# Design review: an antibody Fv against Diphthamide biosynthesis protein 4

The target was the DPH-type MB domain of Diphthamide biosynthesis protein 4 from Candida glabrata.

Target sequence: GLDEFNLDEFEFNEEKLEYVMTCPRCQSGGGFVLSEDMLEECIEDGLTESEEQGYQVLTQCTACSLWLKVNFF

Starting Fv, numbered sequentially along each chain: VH: QVQLVQSGAEVKKPGASVKVSCKGSGYTFITKKLHWVRQAPGQRLEWIGEIKPFEGTAKYNQKFKGRVTLTVDISASTAYMELSSLRSEDTAVYYCARRNYSTESKPNDFIWGQGTLVTVSS VL: DVVMTQSPLSLPVTPGEPASISCRSSQSLLDYRGKIRLNWYLQKPGQSPQLLIYGATNRASGVPDRFSGSGSGTDFTLKISRVEAEDVGVYYCMQFLKLPLTFGQGTKVEIK

Structure prediction before any mutation:
């Protein structure tokens, strides 16, 4: 299984409107980036089910290609 | 360009199994759900199930009652649908499909594979 | 399962005349973000379905403006203001609010 993080562990970059986190494996700053578009896509997928408990989105480190699973509401 | 390319037509006898492949290209395969849908001659479209490639987790239409199995091979960017205990009423064109999102050039459309005709006859 | 019911099931038309197709769902298709999870498709002979209208009212890219969709809740309508020969085929509504995804029976539009 992939490592899981919550979106609140990401820092929000107000200038780019993106959530950012340092990669826990390779320590690249800004290694993970979650755009509002990525979150919207995840929400759109979830609405085909009776699921109101939150969402999970995948993101990949831009430097080392590590995948993470990120939980959000 | 997002594409879904399916395996070729199959002829099967009742009681056999069929496994249809669907290779995705032009997008990050692991991050997008794939749907499977079929259409028997002269009938409405019928949803079979969906699979999340990263997790390998699938959800199924109860109509198929455990006869269908959806799997993926992430390294090959290929999804599979296996239908067992085939009956003559399973004769249909089987499609894989990926939903476009509001962020893409044709929002809310589905990108369809070309379809795979499965014929079940004695 | 959400049941989708179309009428009419067969619609012979003369080119240039309007056509109207009804679709009713067994429950509301409005999601909790305010989006209507209802699409209309045209399936021409030998082809996969092609999107015409998404979200009940929005024309898809490249779809002529003679096609329009309306409705909310459980009652939806697709209208073709002036039917052309290229419009023949089977029209489907589809809901994607709940699994299993479900389609209407289809309305076969043909030239008489």
């Amino acid at each position: 299984g992939l490592d899981e993080f919550n979106l609140d562990e990401f820092e929000f970059n107000e200038e780019k409107l993106e959530y950012v986190m340092t990669c826990p494996r390779c320590q690249s700053g800004g290694g993970f980036v979650l755009s509002e578009d990525m979150l919207e896509e995840c929400i759109e997928d979830g609405l085909t089910e009776s699921e109101e408990q939150g969402y999970q989105v995948l993101t990949q480190c831009t430097a080392c290609s590590l995948w993470l699973k990120v939980n959000f509401f | 360009q997002v594409q879904l390319v399916q395996s070729g037509a199959e002829v099967k006898k009742p009681g056999a199994s069929v496994k249809v492949s669907c290779k995705g290209s032009g997008y990050t395969f692991i991050t997008k759900k794939l749907h499977w849908v079929r259409q028997a001659p002269g009938q409405r479209l019928e949803w079979i199930g969906e699979i999340k490639p990263f997790e390998g987790t699938a959800k199924y239409n109860q109509k198929f009652k455990g006869r269908v199995t959806l799997t993926v091979d992430i390294s090959a960017s290929t999804a599979y649908m296996e239908l067992s205990s085939l009956r003559s009423e399973d004769t249909a064109v089987y499609y894989c499909a990926r939903r476009n999102y509001s962020t893409e050039s044709k929002p809310n459309d589905f990108i369809w594979g070309q379809g795979t005709l499965v014929t079940v006859s004695s | 399962d959400v049941v989708m019911t179309q009428s009419p099931l067969s619609l012979p038309v003369t080119p240039g005349e309007p056509a109207s197709i009804s679709c009713r769902s067994s429950q509301s298709l409005l999601d909790y973000r305010g989006k209507i999870r209802l699409n209309w498709y045209l399936q021409k002979p030998g082809q996969s379905p092609q999107l015409l209208i998404y979200g009940a009212t929005n024309r898809a890219s490249g779809v002529p403006d003679r096609f329009s969709g309306s409705g909310s809740g459980t009652d939806f309508t697709l209208k073709i203001s002036r039917v052309e020969a290229e419009d023949v085929g089977v029209y489907y509504c589809m809901q994607f609010l709940k699994l299993p995804l479900t389609f209407g029976q289809g309305t076969k539009v043909e030239i008489k």

All structures and binding outcomes were computed, not measured.

## Heavy Lys33 to Pro, Phe54 to Trp, Glu55 to Asp and Thr103 to Val

Originally, heavy Lys33 contacted target Asp45, Phe54 lay against Leu2 and Leu58, Glu55 paired with Lys69, and Thr103 touched Asp37. The variant was a better predicted binder than the start and became the current lead.

Trp54 kept target Leu58 and hydrogen-bonded to Gln56, while Val103 touched Asp37 and Glu40 and bonded through its backbone to Glu41. Pro33 still met Asp45, but Asp55 lost the salt bridge. The added hydrogen bonds may have helped, though no substitution was isolated.

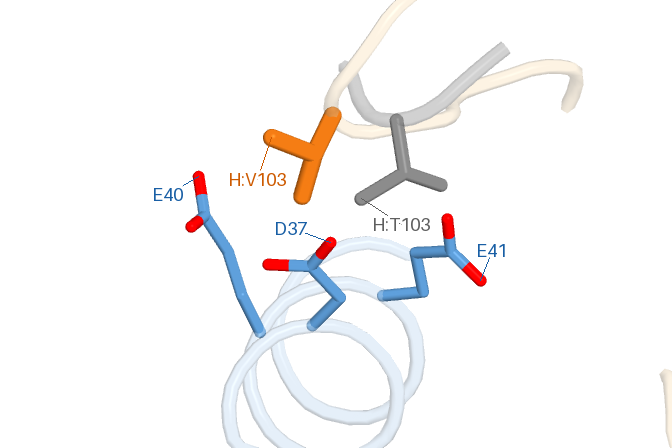
Heavy Thr103 to Val, old side chain gray and new orange, with target Asp37, Glu40 and Glu41 in blue. In every panel, a dashed line is a polar contact in that particular model; the text follows the consensus of the predictions, so the two can differ.

## Heavy Val103 to Ser

Heavy Val103 contacted target Asp37, Glu40 and Glu41. With serine, the Fv was predicted to grip about as tightly as the current lead, which stayed. Serine kept only Asp37, suggesting that valine's extra contacts mattered little.

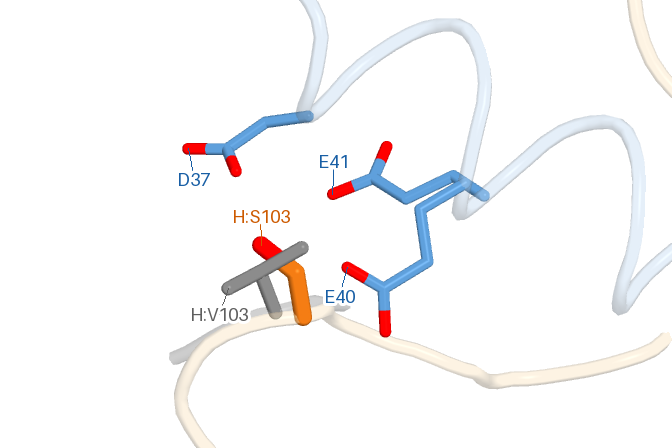
Heavy Val103 to Ser, with target Asp37, Glu40 and Glu41.

## Heavy Lys52 to Gln

Heavy Lys52 had no lasting target contact. The predicted outcome against the current lead was a loss. Glutamine made no contact either, but heavy Lys59 lost its salt bridge to target Glu49, and heavy Ile30 left Leu58. Removing a positive charge near an acidic surface may have acted indirectly.

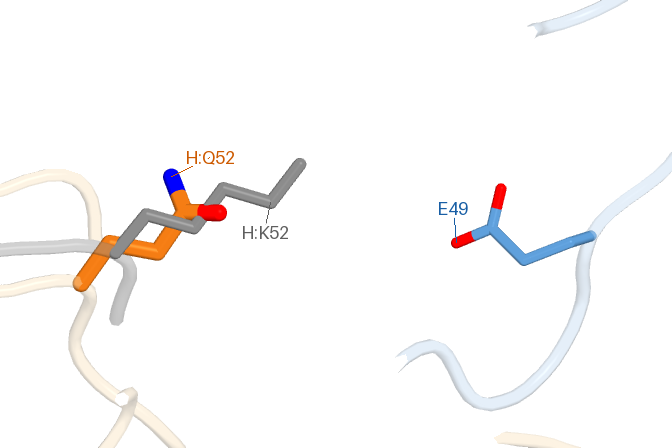
Heavy Lys52 to Gln, with target Glu49.

## Heavy Lys59 to Arg and Tyr101 to Asn

Heavy Lys59 paired with target Glu49, while Tyr101 hydrogen-bonded to Glu40 and also covered Glu41 and Glu44. The modelled variant bound less strongly than the current lead. Arg59 preserved the salt bridge, whereas Asn101 bonded to target Glu41 and Asp45. Losing the broad aromatic ring over the helix was a plausible but unisolated cause.

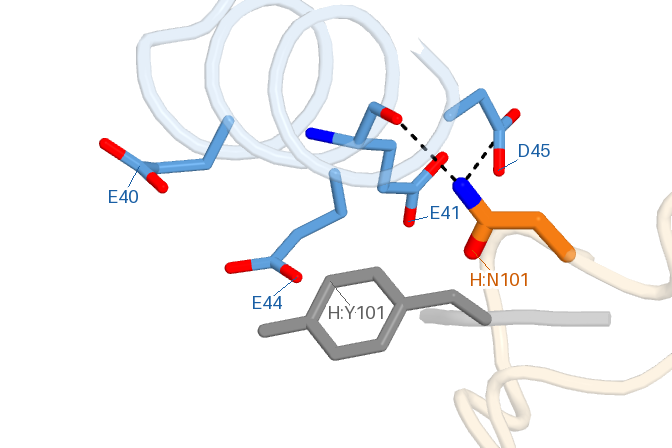
Heavy Tyr101 to Asn, with target Glu40, Glu41, Glu44 and Asp45.

## Heavy Leu34 to Ile, Lys52 to Gln and Glu104 to Asp; light Thr57 to Ser

None of these residues consistently touched the target. The variant was about as good a predicted binder as the current lead and was not adopted. The replacements also stayed clear of the target. This time the heavy Lys59 salt bridge survived alongside Gln52, though why glutamine was tolerated remained uncertain.

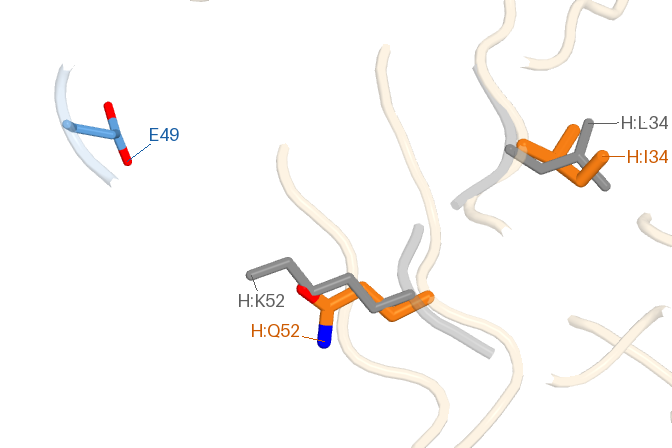
Heavy Lys52 to Gln and Leu34 to Ile, with target Glu49.

## Heavy Thr31 to Tyr; light Leu99 to His

Heavy Thr31 rested on target Leu58 and Trp67, and light Leu99 on Leu47. The substituted Fv was expected to grip more loosely than the current lead. Tyr31 lost target Trp67, while His99 touched Leu47 and Thr48. Tyrosine may have been too bulky, or histidine too polar beside leucine.

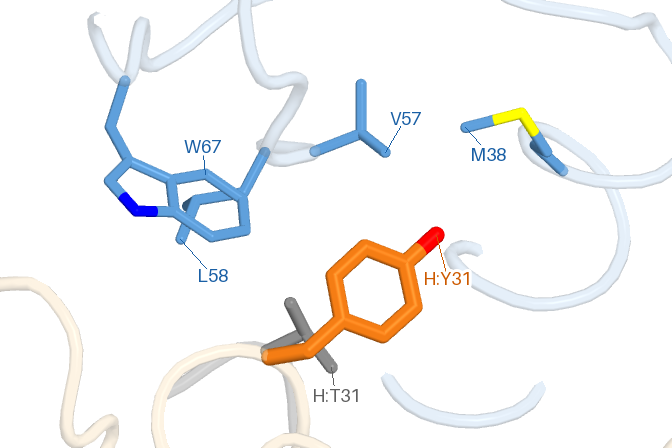
Heavy Thr31 to Tyr, with target Met38, Val57, Leu58 and Trp67.

## Heavy Trp54 to Ile, Lys59 to Val, Arg99 to Glu and Val103 to Tyr

Heavy Trp54 contacted target Gln56 and Leu58, Lys59 and Arg99 paired with Glu49 and Glu44, and Val103 met the helix around Glu40. The computed result was a large loss against the current lead. No reliable pose emerged, but removing positive charges and adding a negative one probably suited the acidic surface poorly.

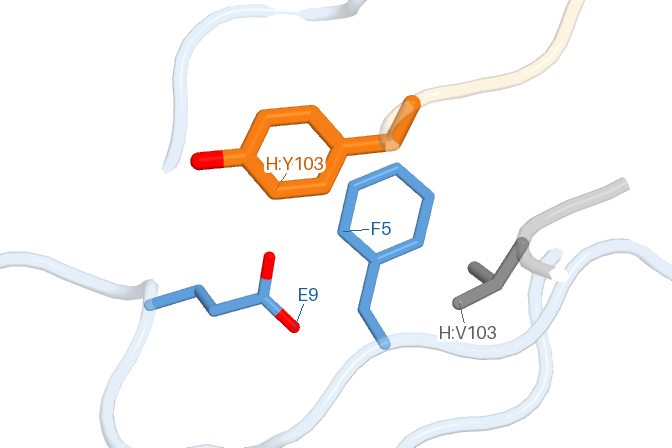
Heavy Val103 to Tyr, with target Phe5 and Glu9 and the old binder overlaid on the new pose.

## Heavy Lys52 to Gln, Trp54 to Tyr and Arg99 to Pro; light Asp31 to Leu

Heavy Trp54 contacted target Gln56 and Leu58, and Arg99 held Glu44 and Asp45; the others lacked stable contacts. The variant was predicted to bind far less strongly than the current lead. Its placement was too uncertain for contacts to explain why.

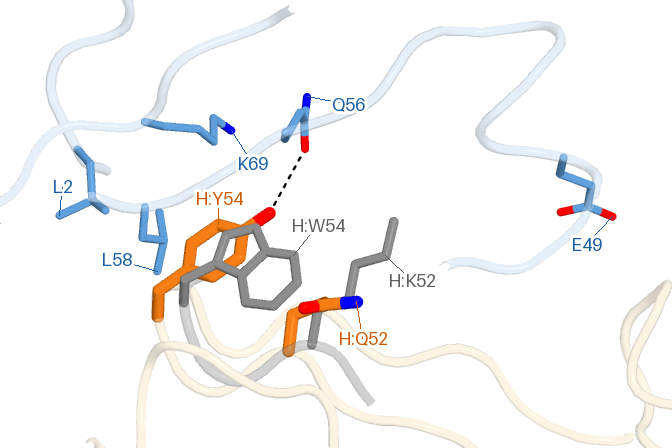
Heavy Trp54 to Tyr and Lys52 to Gln, with target Leu2, Glu49, Gln56, Leu58 and Lys69.

## Heavy Ser102 to Leu and Val103 to Arg

Heavy Ser102 grazed target Glu41, and Val103 contacted Asp37, Glu40 and Glu41. As a predicted binder, the variant roughly equalled the current lead, which was retained. Leu102 met target Leu17 and Arg103 met Glu36, but in a different pose that said little about the original site.

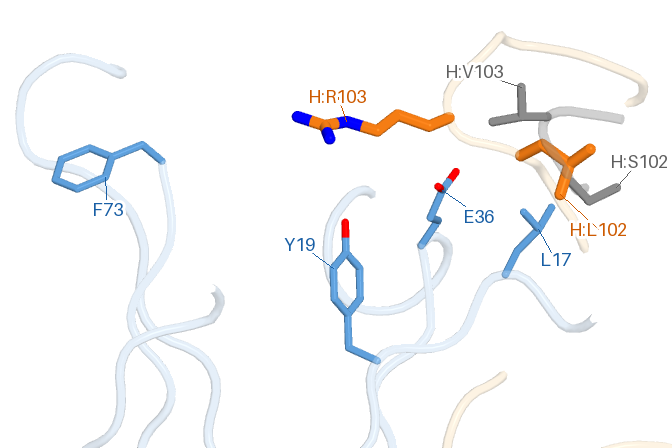
Heavy Ser102 to Leu and Val103 to Arg, with target Leu17, Tyr19, Glu36 and Phe73 and the old binder overlaid on the new pose.

## Heavy Lys52 to Gln and Ser102 to Asp

Heavy Lys52 had no regular partner, and Ser102 only brushed target Glu41. With both substitutions, the modelled grip was looser than the current lead's. Neither replacement engaged the target. Contacts lost with Gln52 alone disappeared again, pointing tentatively to that substitution.

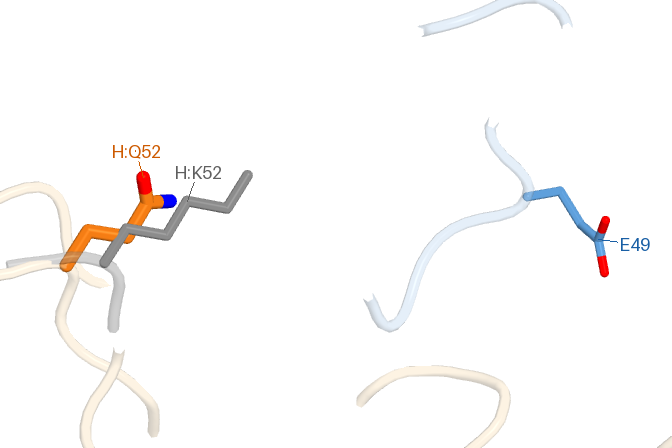
Heavy Lys52 to Gln, with target Glu49.

## Heavy Thr57 to Glu and Pro107 to Glu

Neither residue had a persistent target contact. The predicted outcome was a gain, and this variant became the current lead.

The glutamates also stayed off the target. Elsewhere, heavy Lys32 and Lys106 gained salt bridges to target Glu41 and Glu40, while light Lys35 lost its bridge to Glu40. Replacing the rigid proline may have let CDR-H3 reposition Lys106, but the substitutions were not tested separately.

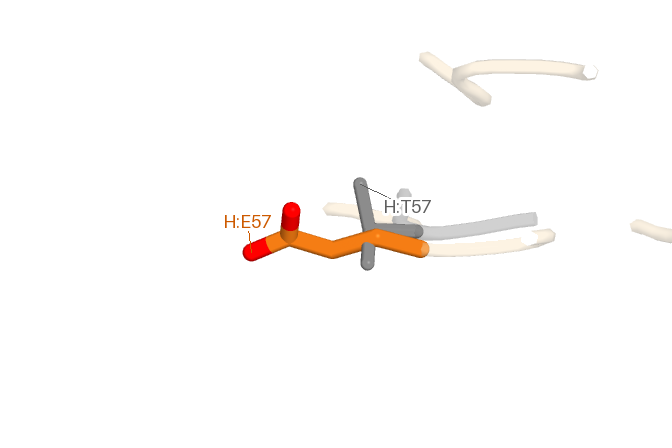
Heavy Thr57 to Glu, with no target residue close enough to draw.

## Heavy Ile30 to Phe, Glu50 to His and Arg99 to Leu; light Leu97 to Asn

Heavy Ile30 touched target Leu58 and Trp67, and Arg99 bonded to the Glu44 backbone and touched Asp45 and Leu47. Heavy Glu50 had no partner; light Leu97 skimmed target Leu47 and Thr48. The modelled variant bound less strongly than the current lead.

Phe30 added target Leu2, His50 and Asn97 made little or no contact, and Leu99 kept only Leu47. Extra hydrophobic packing perhaps failed to offset the reduced contact with the helix.

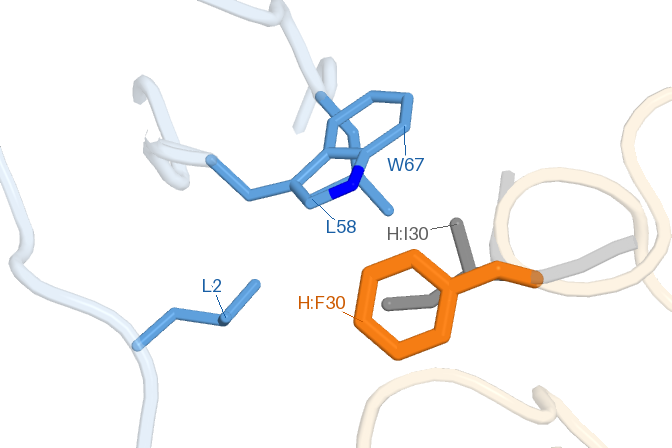
Heavy Ile30 to Phe, with target Leu2, Leu58 and Trp67.

## Heavy Lys32 to Arg, Trp54 to Phe and Val103 to Ser; light Phe96 to Met

Heavy Lys32 bridged target Glu41 and Asp45, Trp54 covered Leu2 and Leu58, and Val103 touched Asp37 and Glu41. Light Phe96 met target Leu47. The variant was a worse predicted binder than the current lead.

Phe54 kept both leucines, but Arg32 and Ser103 lost target Glu41, and Met96 left Leu47. Reduced charge pairing or poorer hydrophobic cover could have been responsible.

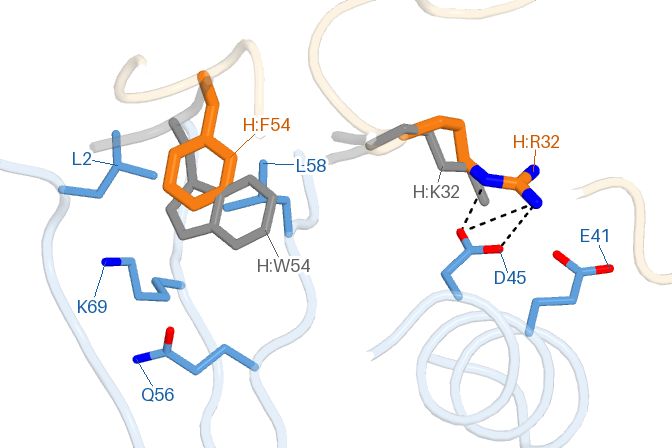
Heavy Trp54 to Phe and Lys32 to Arg, with target Leu2, Glu41, Asp45 and Leu58.

## Heavy Glu50 to His; light Tyr32 to His

Heavy Glu50 lacked a target contact, while light Tyr32 lay on target Glu51 and hydrogen-bonded to Tyr55. The expected grip stayed about as tight, and the current lead stood. His50 remained unengaged and His32 kept only Glu51, suggesting that the bond to Tyr55 was dispensable.

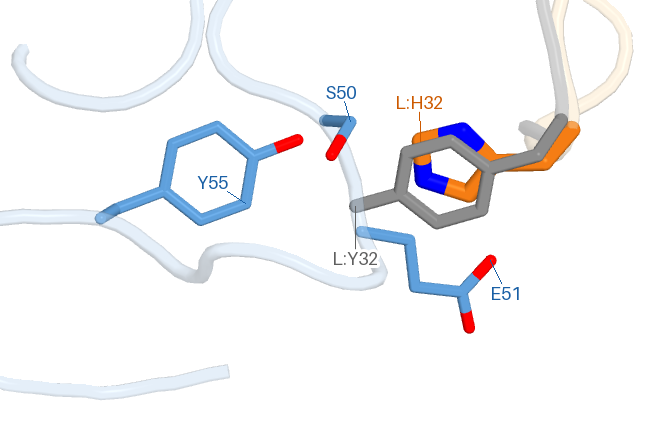
Light Tyr32 to His, with target Ser50, Glu51 and Tyr55.

## Heavy Ser102 to Asp

Heavy Ser102 now had no consistent target contact. The computed outcome was a slight gain, making this variant the current lead. Aspartate made no contact either, although light Arg37 gained a hydrogen bond to the target Glu44 backbone. The small benefit was presumably indirect.

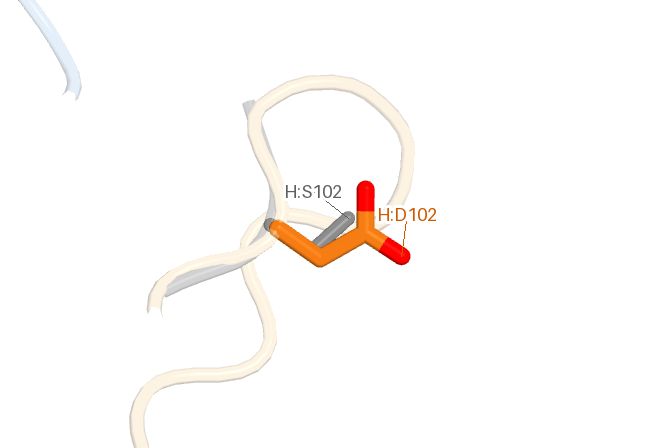
Heavy Ser102 to Asp, with no target residue close enough to draw.

## Heavy Lys52 to His

Heavy Lys52 just reached target Gln56. The variant was predicted to bind about as strongly as the current lead and was not kept. Histidine only grazed target Leu58, suggesting a peripheral position that did not strictly require lysine.

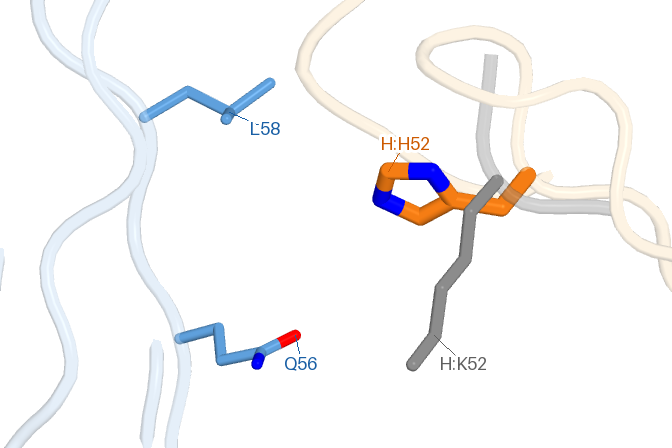
Heavy Lys52 to His, with target Gln56 and Leu58.

## Heavy Lys52 to Gln, Asn100 to Arg and Asn108 to Thr; light Leu97 to Asn

Heavy Lys52 and Asn100 brushed target Gln56 and Asp45, and Asn108 hydrogen-bonded to Glu44. The light Leu97 backbone bonded to target Thr48. The variant was a poorer predicted binder than the current lead.

Gln52 touched target Leu47 and Arg100 remained marginal. Thr108 and Asn97 lost those hydrogen bonds, a plausible cost that could not be separated from the other changes.

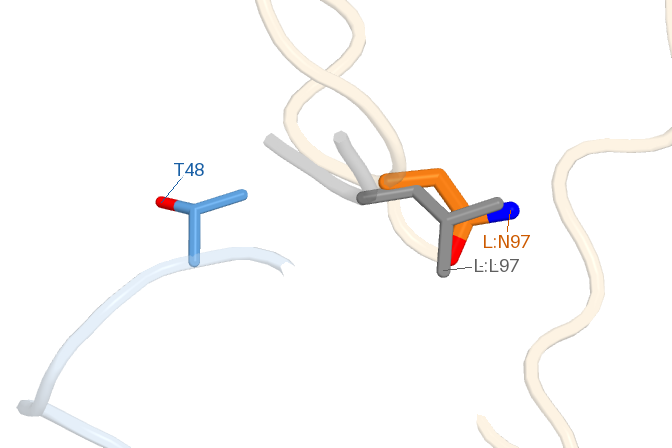
Light Leu97 to Asn, with target Thr48.

## Heavy Trp54 to Asp and Arg99 to Pro; light Asp31 to Leu and Tyr32 to Asp

Heavy Trp54 covered target Leu2 and Leu58, and Arg99 contacted Glu44 and Asp45. Light Asp31 sat near the like-charged target Glu51, and Tyr32 contacted Glu51 and Tyr55. The modelled grip was about as tight as that of the current lead, which remained.

Asp54 kept target Leu58 and paired with Lys69, Pro99 kept Asp45, Leu31 rested on Glu51, and Asp32 disengaged. The new salt bridge and relief of repulsion may have balanced the losses.

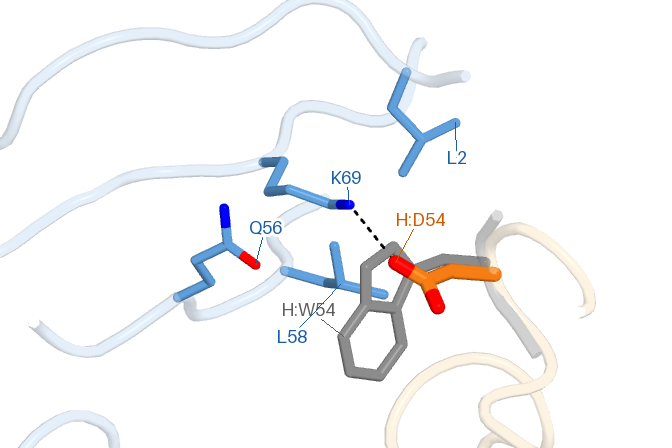
Heavy Trp54 to Asp, with target Leu2, Gln56, Leu58 and Lys69.

## Heavy Lys52 to His, Tyr101 to Lys and Val103 to Glu; light Arg37 to Asn

Heavy Lys52 grazed target Gln56, while Tyr101 and Val103 together covered Asp37, Glu40, Glu41 and Glu44. Light Arg37 bonded to the target backbone at Glu44 and Gly46. The prediction was a large loss against the current lead. No trustworthy pose resulted, so losing the ring and placing glutamate among acids were only possible explanations.

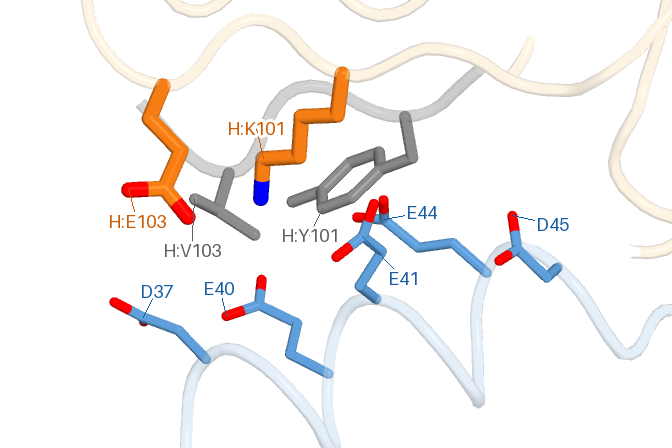
Heavy Tyr101 to Lys and Val103 to Glu, with target Asp37, Glu40, Glu41, Glu44 and Asp45.

## The resulting Fv

The best design carried heavy Lys33 to Pro, Phe54 to Trp, Glu55 to Asp, Thr57 to Glu, Ser102 to Asp, Thr103 to Val and Pro107 to Glu, with the light chain unchanged. It was predicted to bind far better than the start, with moderate confidence in the interface.

Final sequence: VH: QVQLVQSGAEVKKPGASVKVSCKGSGYTFITKPLHWVRQAPGQRLEWIGEIKPWDGEAKYNQKFKGRVTLTVDISASTAYMELSSLRSEDTAVYYCARRNYDVESKENDFIWGQGTLVTVSS VL: DVVMTQSPLSLPVTPGEPASISCRSSQSLLDYRGKIRLNWYLQKPGQSPQLLIYGATNRASGVPDRFSGSGSGTDFTLKISRVEAEDVGVYYCMQFLKLPLTFGQGTKVEIK

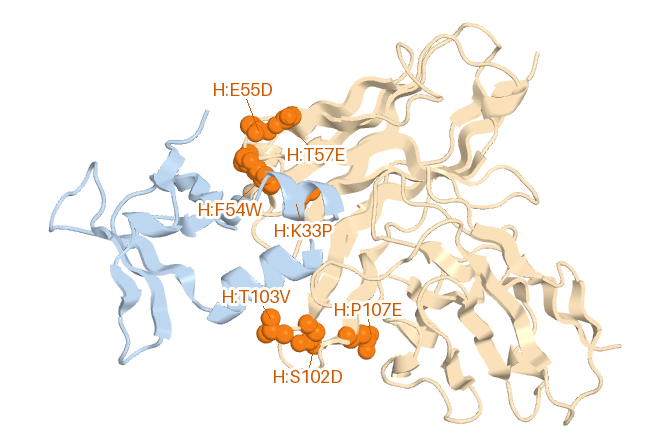
The final complex, target pale blue and binder pale orange, with substituted side chains as orange spheres.

## What the predictions favored

The predictions favored positive charges and hydrogen-bond donors along the target's acidic stretch from Asp37 to Glu51. Heavy Lys32, Lys59 and Lys106 and light Arg33 and Lys35 supplied salt bridges, while heavy Arg99 and Asn108 and light Arg37 supplied hydrogen bonds. Aromatic heavy Tyr101 covered the helix, and both variants replacing it fared worse, though each carried other substitutions.

Hydrophobic contacts completed the site. Compact heavy Thr28, Ile30 and Thr31 met target Trp67, and heavy Trp54 covered Leu2 and Leu58. Light Leu99 met target Leu47, next to the light Leu97 backbone bonds to Thr48. Heavy Trp54 and Arg99 were replaceable in one combination, and heavy position 103 accepted serine.

Acidic residues were accommodated off the contact surface, at heavy 57, 102 and 107. The predictions generally disfavored glutamine at heavy 52 and, on the weaker evidence of combined substitutions, bulk at heavy 31, asparagine at light 97, and acids facing the helix at heavy 99 or 103.